Researcher: The target is a DUF3305 domain-containing protein from Pseudomonas: MKKLEFELQPLRVPSDWTITINNLYEIELTPETAHWFSSSVLLGGARQSTGYCFDSRVEPEGDPKGEFVVEFLTIKYDRKGEPIGDSAKTLEIFRTTCKKKYIEKIEQYMREN

The starting nanobody, numbered sequentially like the target, is: EVQLVESGGGLVQPGGSLTLSCAASGSSIITNYMAWYRQAPGKKRELVAGITFYGKTFYMDSVKGRFTISRDNAKNSVYLQMNSLRAEDTAVYYCTALVPYAGTQRTENYWGQGTLVTVSS

Predicted structure:
């Protein structure tokens, strides 16, 4: 069951990237909209061919004065294509209060990796 | 299309424990973000816990340290271990699977019918 008020934030997604989690809407973080940012994960993605991934959230959860936090990481896959759970390695944690910079950083990561 | 069936709900005393199970059928969940949501009467449905396809876990603040989400891809199942239960945890719990599509930002959510957890003082 989907809420009808807002559209998902448009993103430039390269063809072999998959957006694995998407709770990011085309709205700004304000006291009036903060509950839309209360998910533990807003946006996540993966490129299976390379093992590059990211996930992101607002910290503190649903806080109108919170930061967008993105973890960029790599994972490995077995012969069957199943992710190997203890293989995750963090490459960078990026923090910003600016939604535009948050989106640009993610899009840049997808382009470069 | 994936179908999700929750089980393990019931009546429990405060401080007690329950394990919820979510069995998936129709498709493998091996590449899916899986989550548990809950909804108490008169309240908004809220994310309780999630687990990425590679095993990273996330929890709402009020359940951190008390609840554990896990997945067993061989059994095509997801679990929620709930410890130190409180009256405030009373809700219908729903299992969800997020099905992504490559090259697009669109995903499709699948939901189970829910399982009721009642924490009675």
């Amino acid at each position: 069951m989907k809420k009808l008020e807002f559209e998902l934030q448009p993103l430039r997604v390269p063809s072999d990237w998959t957006i694995t989690i998407n709770n990011l809407y085309e709205i700004e973080l304000t006291p009036e909209t903060a509950h839309w940012f209360s998910s533990s994960v807003l946006l996540g993605g993966a490129r299976q061919s390379t093992g590059y991934c990211f996930d992101s959230r607002v910290e503190p959860e649903g806080d109108p004065k919170g930061e967008f936090v993105v973890e960029f990481l790599t994972i490995k896959y077995d012969r069957k294509g199943e992710p190997i759970g203890d293989s995750a390695k963090t490459l960078e944690i990026f923090r910003t209060t600016c939604k535009k910079k948050y989106i640009e950083k993610i899009e840049q990561y997808m382009r470069e990796n | 299309e994936v179908q999700l069936v929750e089980s393990g709900g019931g009546l429990v005393q405060p401080g007690g424990s329950l394990t919820l199970s979510c069995a998936a059928s129709g498709s493998s969940i091996i590449t899916n973000y899986m989550a548990w949501y809950r909804q108490a009467p008169g309240k908004k449905r809220e994310l309780v816990a999630g687990i990425t396809f590679y095993g990273k876990t996330f929890y709402m603040d009020s359940v951190k340290g008390r609840f554990t989400i896990s997945r067993d891809n061989a059994k095509n199942s997801v679990y929620l271990q709930m410890n130190s239960l409180r009256a405030e945890d009373t809700a219908v719990y729903y299992c969800t699977a997020l099905v992504p599509y490559a090259g697009t930002q669109r995903t499709e959510n699948y939901w189970g019918q829910g399982t009721l957890v009642t924490v009675s003082s």

Modeller: All structures and binding changes here are computed predictions, not laboratory measurements.

Researcher: The binder's Thr107, in CDR3, only grazes target Ile19 and Asn22. Characterise the effect of Thr107Tyr.

Modeller: Predicted binding suffers badly. The mutant has no reliable pose, but a bulky ring may not fit where threonine sits.

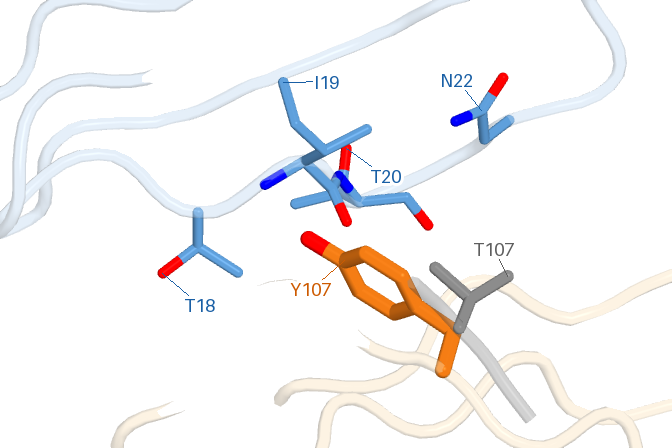
Thr107Tyr overlaid on the earlier pose, with the old side chain gray, the new one orange, and target residues, including Ile19 and Asn22, blue. Throughout, dashed lines are the polar contacts of just the one model drawn; the text follows the consensus of the predictions, so the two can differ.

Researcher: In CDR2, Tyr54 hydrogen-bonds to target Asp55 and rests against Leu73 and Ile75; CDR3's Arg106 touches target Leu8. Would Tyr54Met+Arg106Gln leave binding unaffected?

Modeller: No, binding is predicted to drop, and the pose is uncertain. Methionine lacks tyrosine's hydroxyl, though either swap could be responsible.

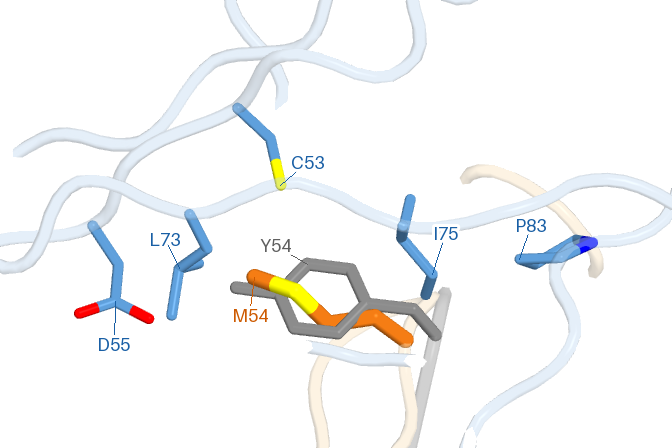
Tyr54Met beside target Asp55, Leu73 and Ile75.

Researcher: In CDR1, Ile30 meets target Glu82 and Tyr33 meets target Ile21. Should I expect Ile30Leu+Tyr33Leu to change binding?

Modeller: Yes, much for the worse in the prediction. No dependable pose emerges; both leucines are hydrophobic, so shape may be the problem.

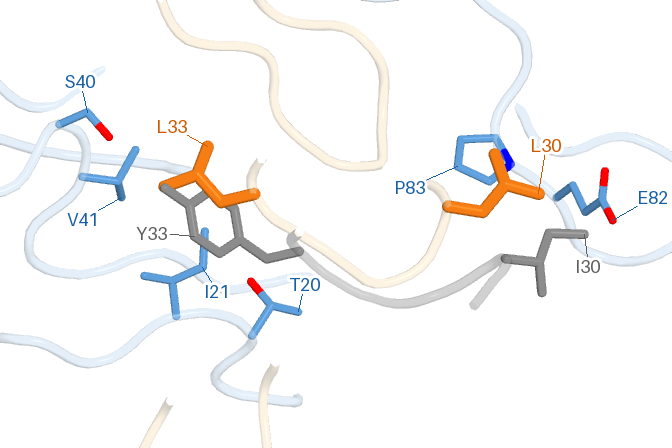
Ile30Leu+Tyr33Leu with target Ile21 and Glu82.

Researcher: CDR2's Phe53 nestles among target Thr20, Ala46, Ile75 and Pro83, while CDR3's Ala102 has no steady partner. Would Phe53Lys+Ala102Asn bind weaker or stronger?

Modeller: Far weaker, the model predicts. Its placement is unclear, but a charge in that largely nonpolar pocket is plausibly costly.

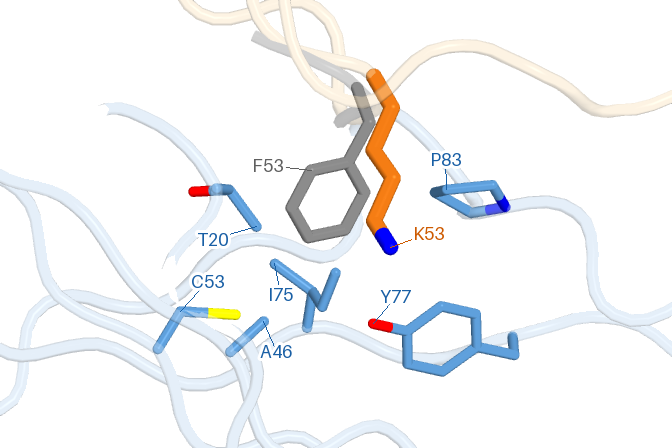
Phe53Lys overlaid on the earlier pose, among target Thr20, Ala46, Ile75 and Pro83.

Researcher: Consider Tyr33Trp+Tyr54Ile, replacing the tyrosines at target Ile21 and Asp55. Does it raise, lower or preserve binding?

Modeller: It lowers predicted binding, leaving no trustworthy pose. Tryptophan may crowd its site, and isoleucine's side chain cannot hydrogen-bond.

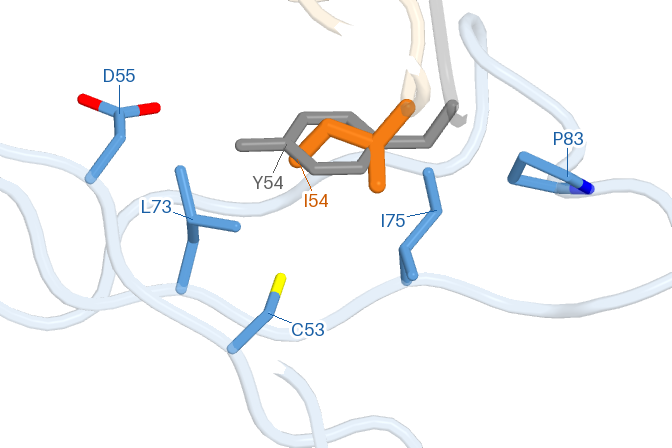
Tyr54Ile near target Asp55, Leu73 and Ile75.

Researcher: Tyr54Met+Thr107Gln replaces the partner of target Asp55 and the threonine near target Asn22. Does it weaken or strengthen binding?

Modeller: It weakens modelled binding sharply, with contacts unresolved. It fares worse than Tyr54Met+Arg106Gln, hinting that position 107 dislikes larger side chains.

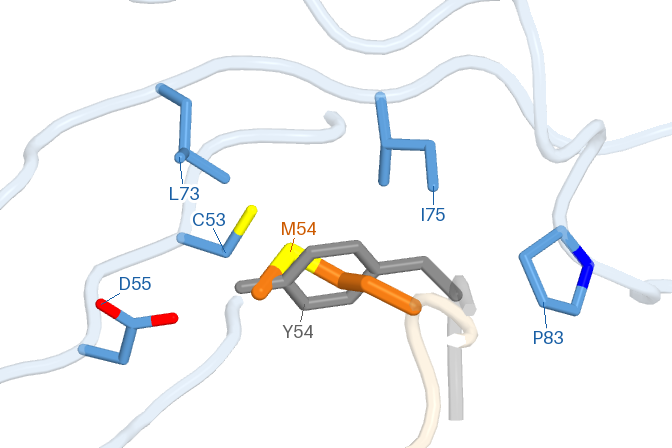
Tyr54Met with target Cys53, Asp55 and Leu73.

Researcher: Binder Tyr33 lies on target Ile21, and CDR2's Phe58 on target Ser40 and Val41. What does Tyr33Phe+Phe58Tyr do?

Modeller: Computed binding suffers. Both rings keep their partners, and Tyr58 adds packing and a hydrogen bond with target Asp55, so the contacts don't explain the loss.

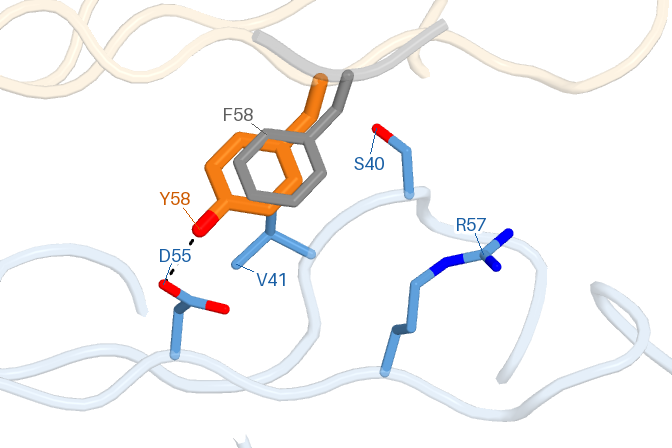
Phe58Tyr beside target Ser40, Val41 and Asp55.

Researcher: Tyr33Arg+Phe53Leu removes the rings on target Ile21 and in the pocket by target Ile75. Is binding unaffected?

Modeller: No, it is expected to fall. Without a reliable pose, I can only suggest that neither replacement reproduces a ring's broad, flat packing surface.

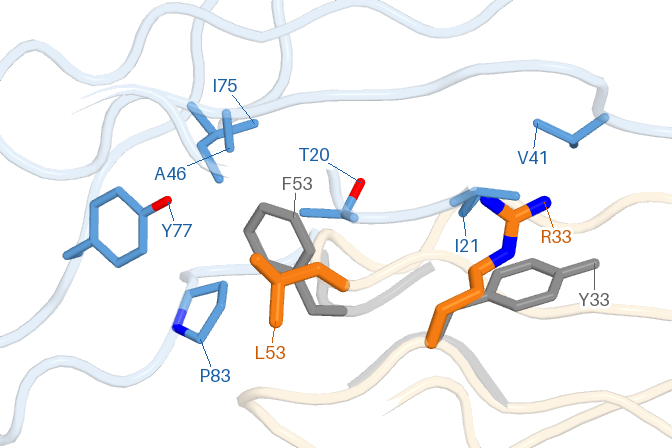
Tyr33Arg+Phe53Leu overlaid on the earlier pose, near target Ile21, Ala46 and Ile75.

Researcher: Binder Ala102 makes no lasting contact. Should Ala102Ser leave binding intact, or change it?

Modeller: Leave it intact, by the prediction. Serine hydrogen-bonds to the backbone of target Ser15, perhaps merely replacing a bond to water. The swap isn't kept.

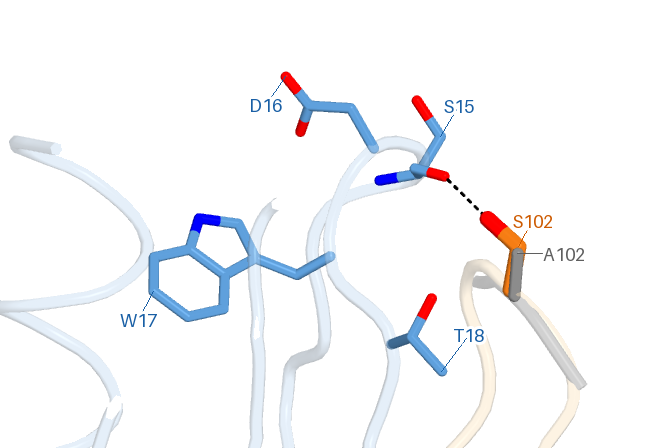
Ala102Ser near target Ser15 and Asp16.

Researcher: Would Tyr33Asn alone, taking the ring off target Ile21, bind weaker or stronger than the current lead?

Modeller: Weaker, the model suggests. The pose is unsettled, but small, polar asparagine probably covers that isoleucine poorly.

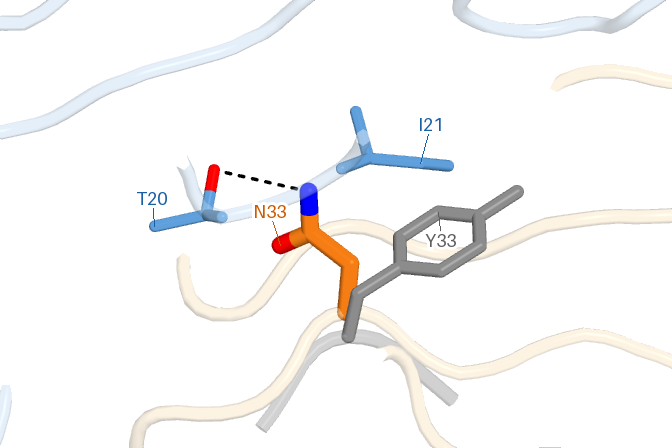
Tyr33Asn beside target Thr20 and Ile21.

Researcher: Consider Phe53Ser+Gly103Leu. Binder Phe53 occupies the pocket by target Ile75; CDR3's Gly103 has no regular contact. Is binding raised, lowered or preserved?

Modeller: Greatly lowered in the prediction, with no convincing pose. Serine could leave the pocket empty, and losing glycine could strain the loop.

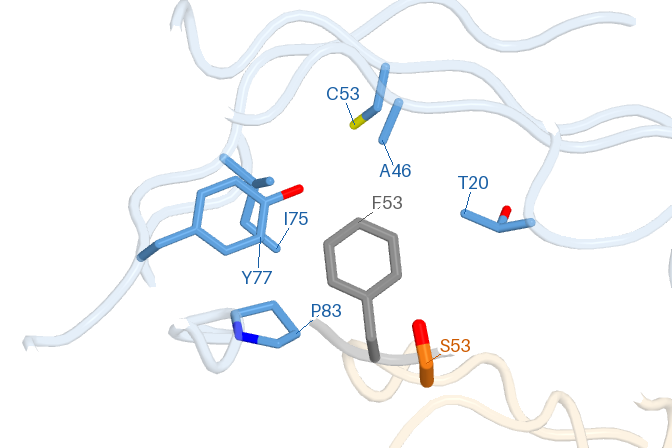
Phe53Ser among target Ala46, Ile75 and Pro83.

Researcher: Does Tyr33Lys, again opposite target Ile21, weaken or strengthen binding?

Modeller: It severely weakens predicted binding. The new contacts are uncertain, though a flexible, charged chain seems ill suited to this hydrophobic spot.

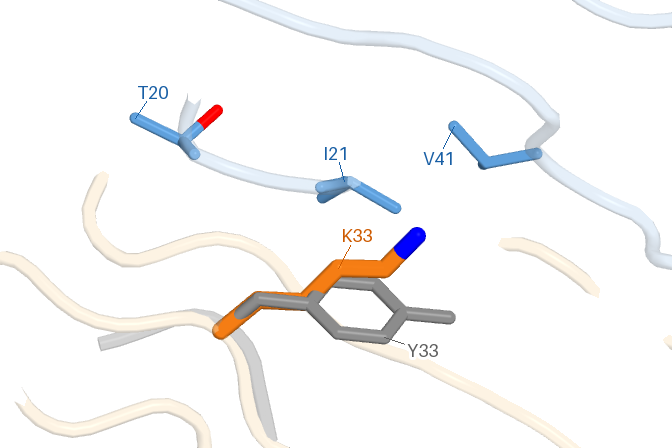
Tyr33Lys overlaid on the earlier pose, near target Ile21 and Val41.

Researcher: Binder Ile30 leans on target Glu82. Characterise the effect of Ile30Ser.

Modeller: Predicted binding improves, and this becomes the current lead. Serine hydrogen-bonds to Glu82, whose carboxylate probably prefers a donor to a hydrocarbon. The gain comes despite framework Leu47 losing contact with target Ser40.

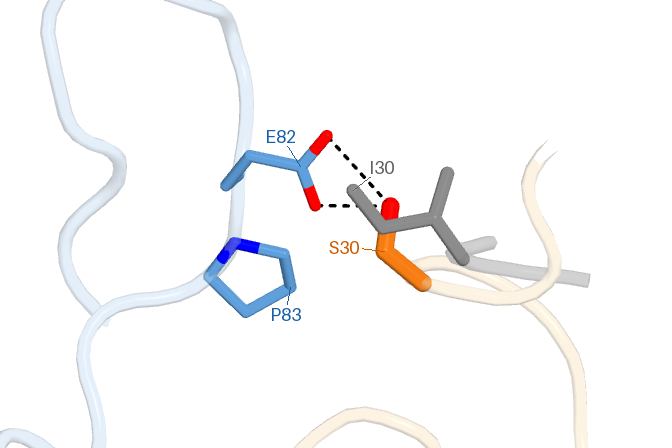
Ile30Ser beside target Glu82 and Pro83.

Researcher: Binder Ser30 now bonds to target Glu82, and CDR3's Leu98 touches target Ile21. Is it true that Ser30Asn+Leu98Phe leaves binding unaffected?

Modeller: No, modelled binding rises, and both swaps carry forward. Asn30 keeps the bond and also packs against Glu82; Phe98 stays on Ile21. Binder Tyr33 gains a hydrogen bond to target Ser40 and contact with Val41, while binder Leu47 picks up target Ser39. The interface may settle more closely, through either swap.

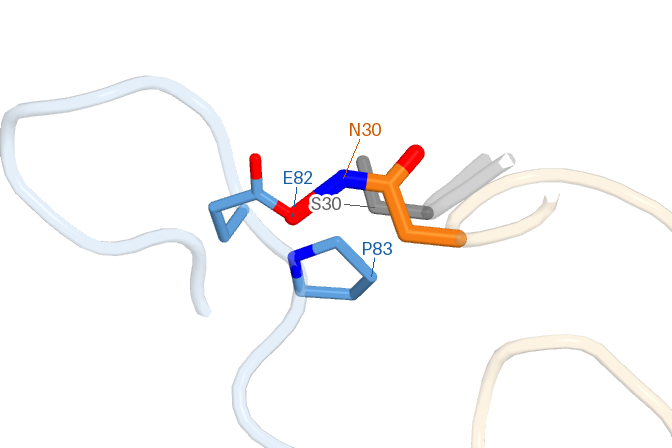
Ser30Asn beside target Glu82 and Pro83.

Researcher: CDR2's Lys56 forms salt bridges with target Asp55 and Glu71. CDR3's Gln105 hydrogen-bonds to the target backbone at Gln9 and Leu11, and through its own backbone to target Asn22. Should Lys56Arg+Gln105Gly change binding?

Modeller: Yes, the prediction is far worse. Arg56 retains only the Glu71 bridge, and Gly105 only the Asn22 bond. Binder Tyr33 also loses its bond to target Ser40. These polar losses probably outweigh some new packing on target Thr20.

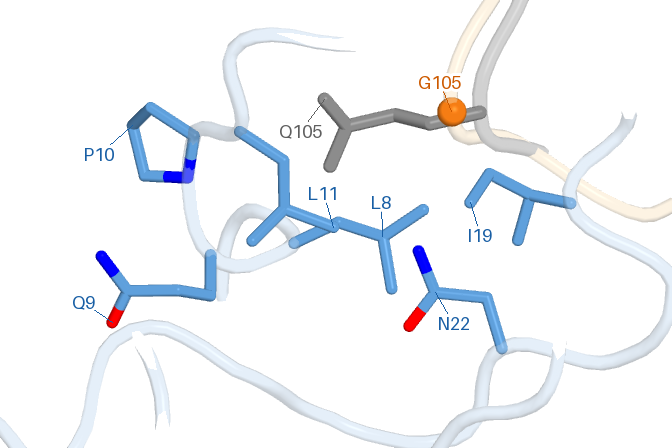
Gln105Gly with target Gln9, Leu11 and Asn22.

Researcher: CDR2's Tyr59 just brushes target Glu61, and binder Phe98 sits on target Ile21. Would Tyr59His+Phe98Val bind weaker or stronger?

Modeller: Stronger, the model predicts, so both join the current lead. His59 has no persistent contact and Val98 still meets Ile21, which leaves the gain unexplained.

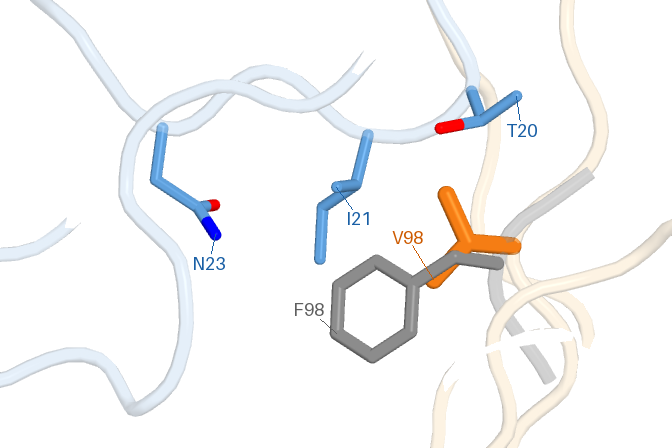
Phe98Val near target Thr20, Ile21 and Asn23.

Researcher: Binder Tyr54 now contacts target Cys53, Leu73 and Ile75 while bonding to Asp55; binder Thr107 touches target Ile21. Does Tyr54Phe+Thr107Val raise, lower or preserve binding?

Modeller: It lowers computed binding. The packing survives at both positions, but the Asp55 bond disappears. That points to tyrosine's hydroxyl, although threonine's is removed too.

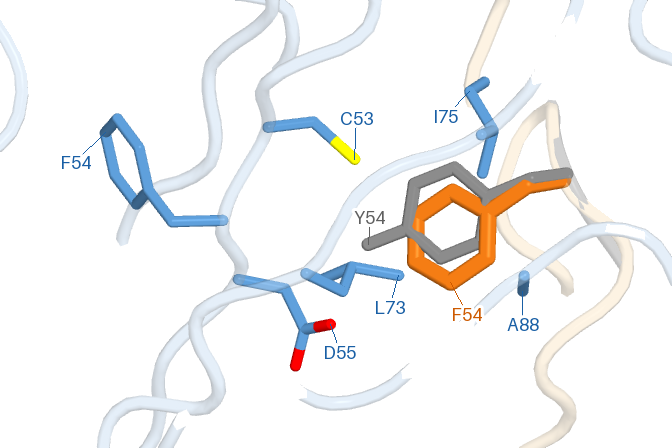
Tyr54Phe among target Cys53, Asp55, Leu73 and Ile75.

Researcher: Binder Tyr33 spans target Ile21 and Val41 and bonds to Ser40. Does Tyr33Val weaken or strengthen binding?

Modeller: It weakens predicted binding greatly. Valine touches target Thr20 and Ile21 but loses Val41 and Ser40, apparently lacking both the reach and the hydroxyl.

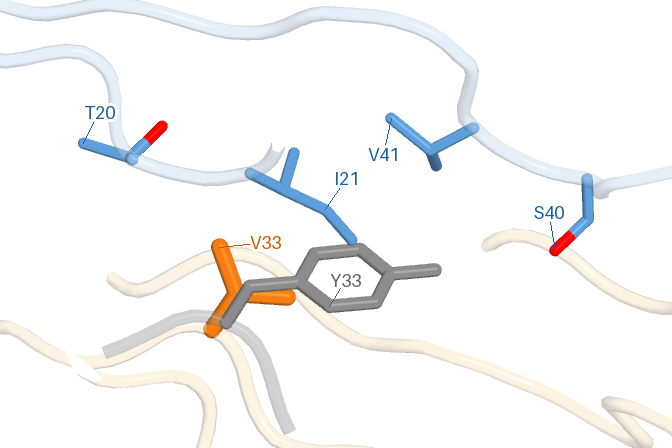
Tyr33Val with target Thr20, Ile21, Ser40 and Val41.

Researcher: Binder Asn30 bonds to target Glu82 and lies against it and Pro83. Characterise the effect of Asn30Ser.

Modeller: Predicted binding is essentially unaltered, so Asn30 stays. Serine loses the packing but keeps the hydrogen bond, suggesting that the bond is what matters.

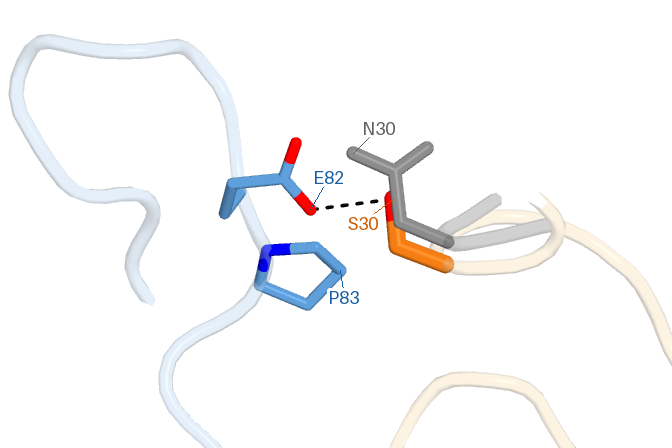
Asn30Ser beside target Glu82 and Pro83.

Researcher: Which design comes out best overall?

Modeller: The one carrying Ile30Asn+Tyr59His+Leu98Val relative to the start. It is predicted to bind far better, with a confidently modelled interface: EVQLVESGGGLVQPGGSLTLSCAASGSSINTNYMAWYRQAPGKKRELVAGITFYGKTFHMDSVKGRFTISRDNAKNSVYLQMNSLRAEDTAVYYCTAVVPYAGTQRTENYWGQGTLVTVSS

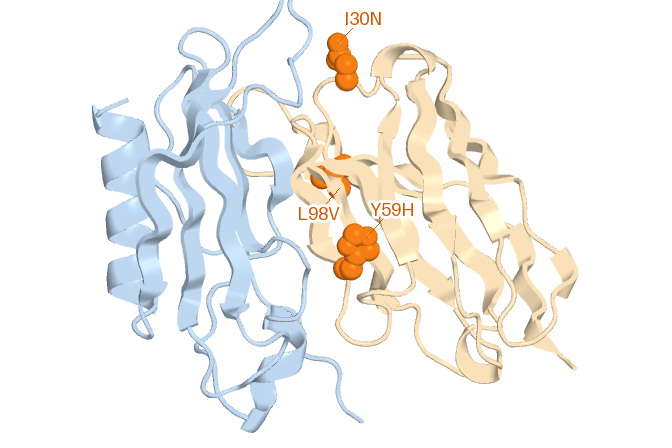
The final complex, with the target pale blue, the binder pale orange, and side chains differing from the start as orange spheres.

Researcher: What does this target want from a binder?

Modeller: The predictions favour aromatic rings on its hydrophobic patches: binder Tyr33 across target Ile21 and Val41, Phe53 by target Ala46, Ile75 and Pro83, Tyr54 on target Leu73 and Ile75, and Phe58 by target Val41. The two tyrosines also supply hydrogen bonds to target Ser40 and Asp55.

Around those rings, they favour a small hydrogen-bond donor at binder position 30 for target Glu82, Lys56 between target Asp55 and Glu71, and Gln105 against the target backbone. Valine suffices at binder position 98, and threonine is preferred at 107.

They disfavour replacing Tyr33 or putting bulk at 107. Changes at binder positions 53, 54, 56, 58 and 105 also look risky, though that evidence comes only from paired swaps. An extra hydrogen bond alone is no assurance of better predicted binding.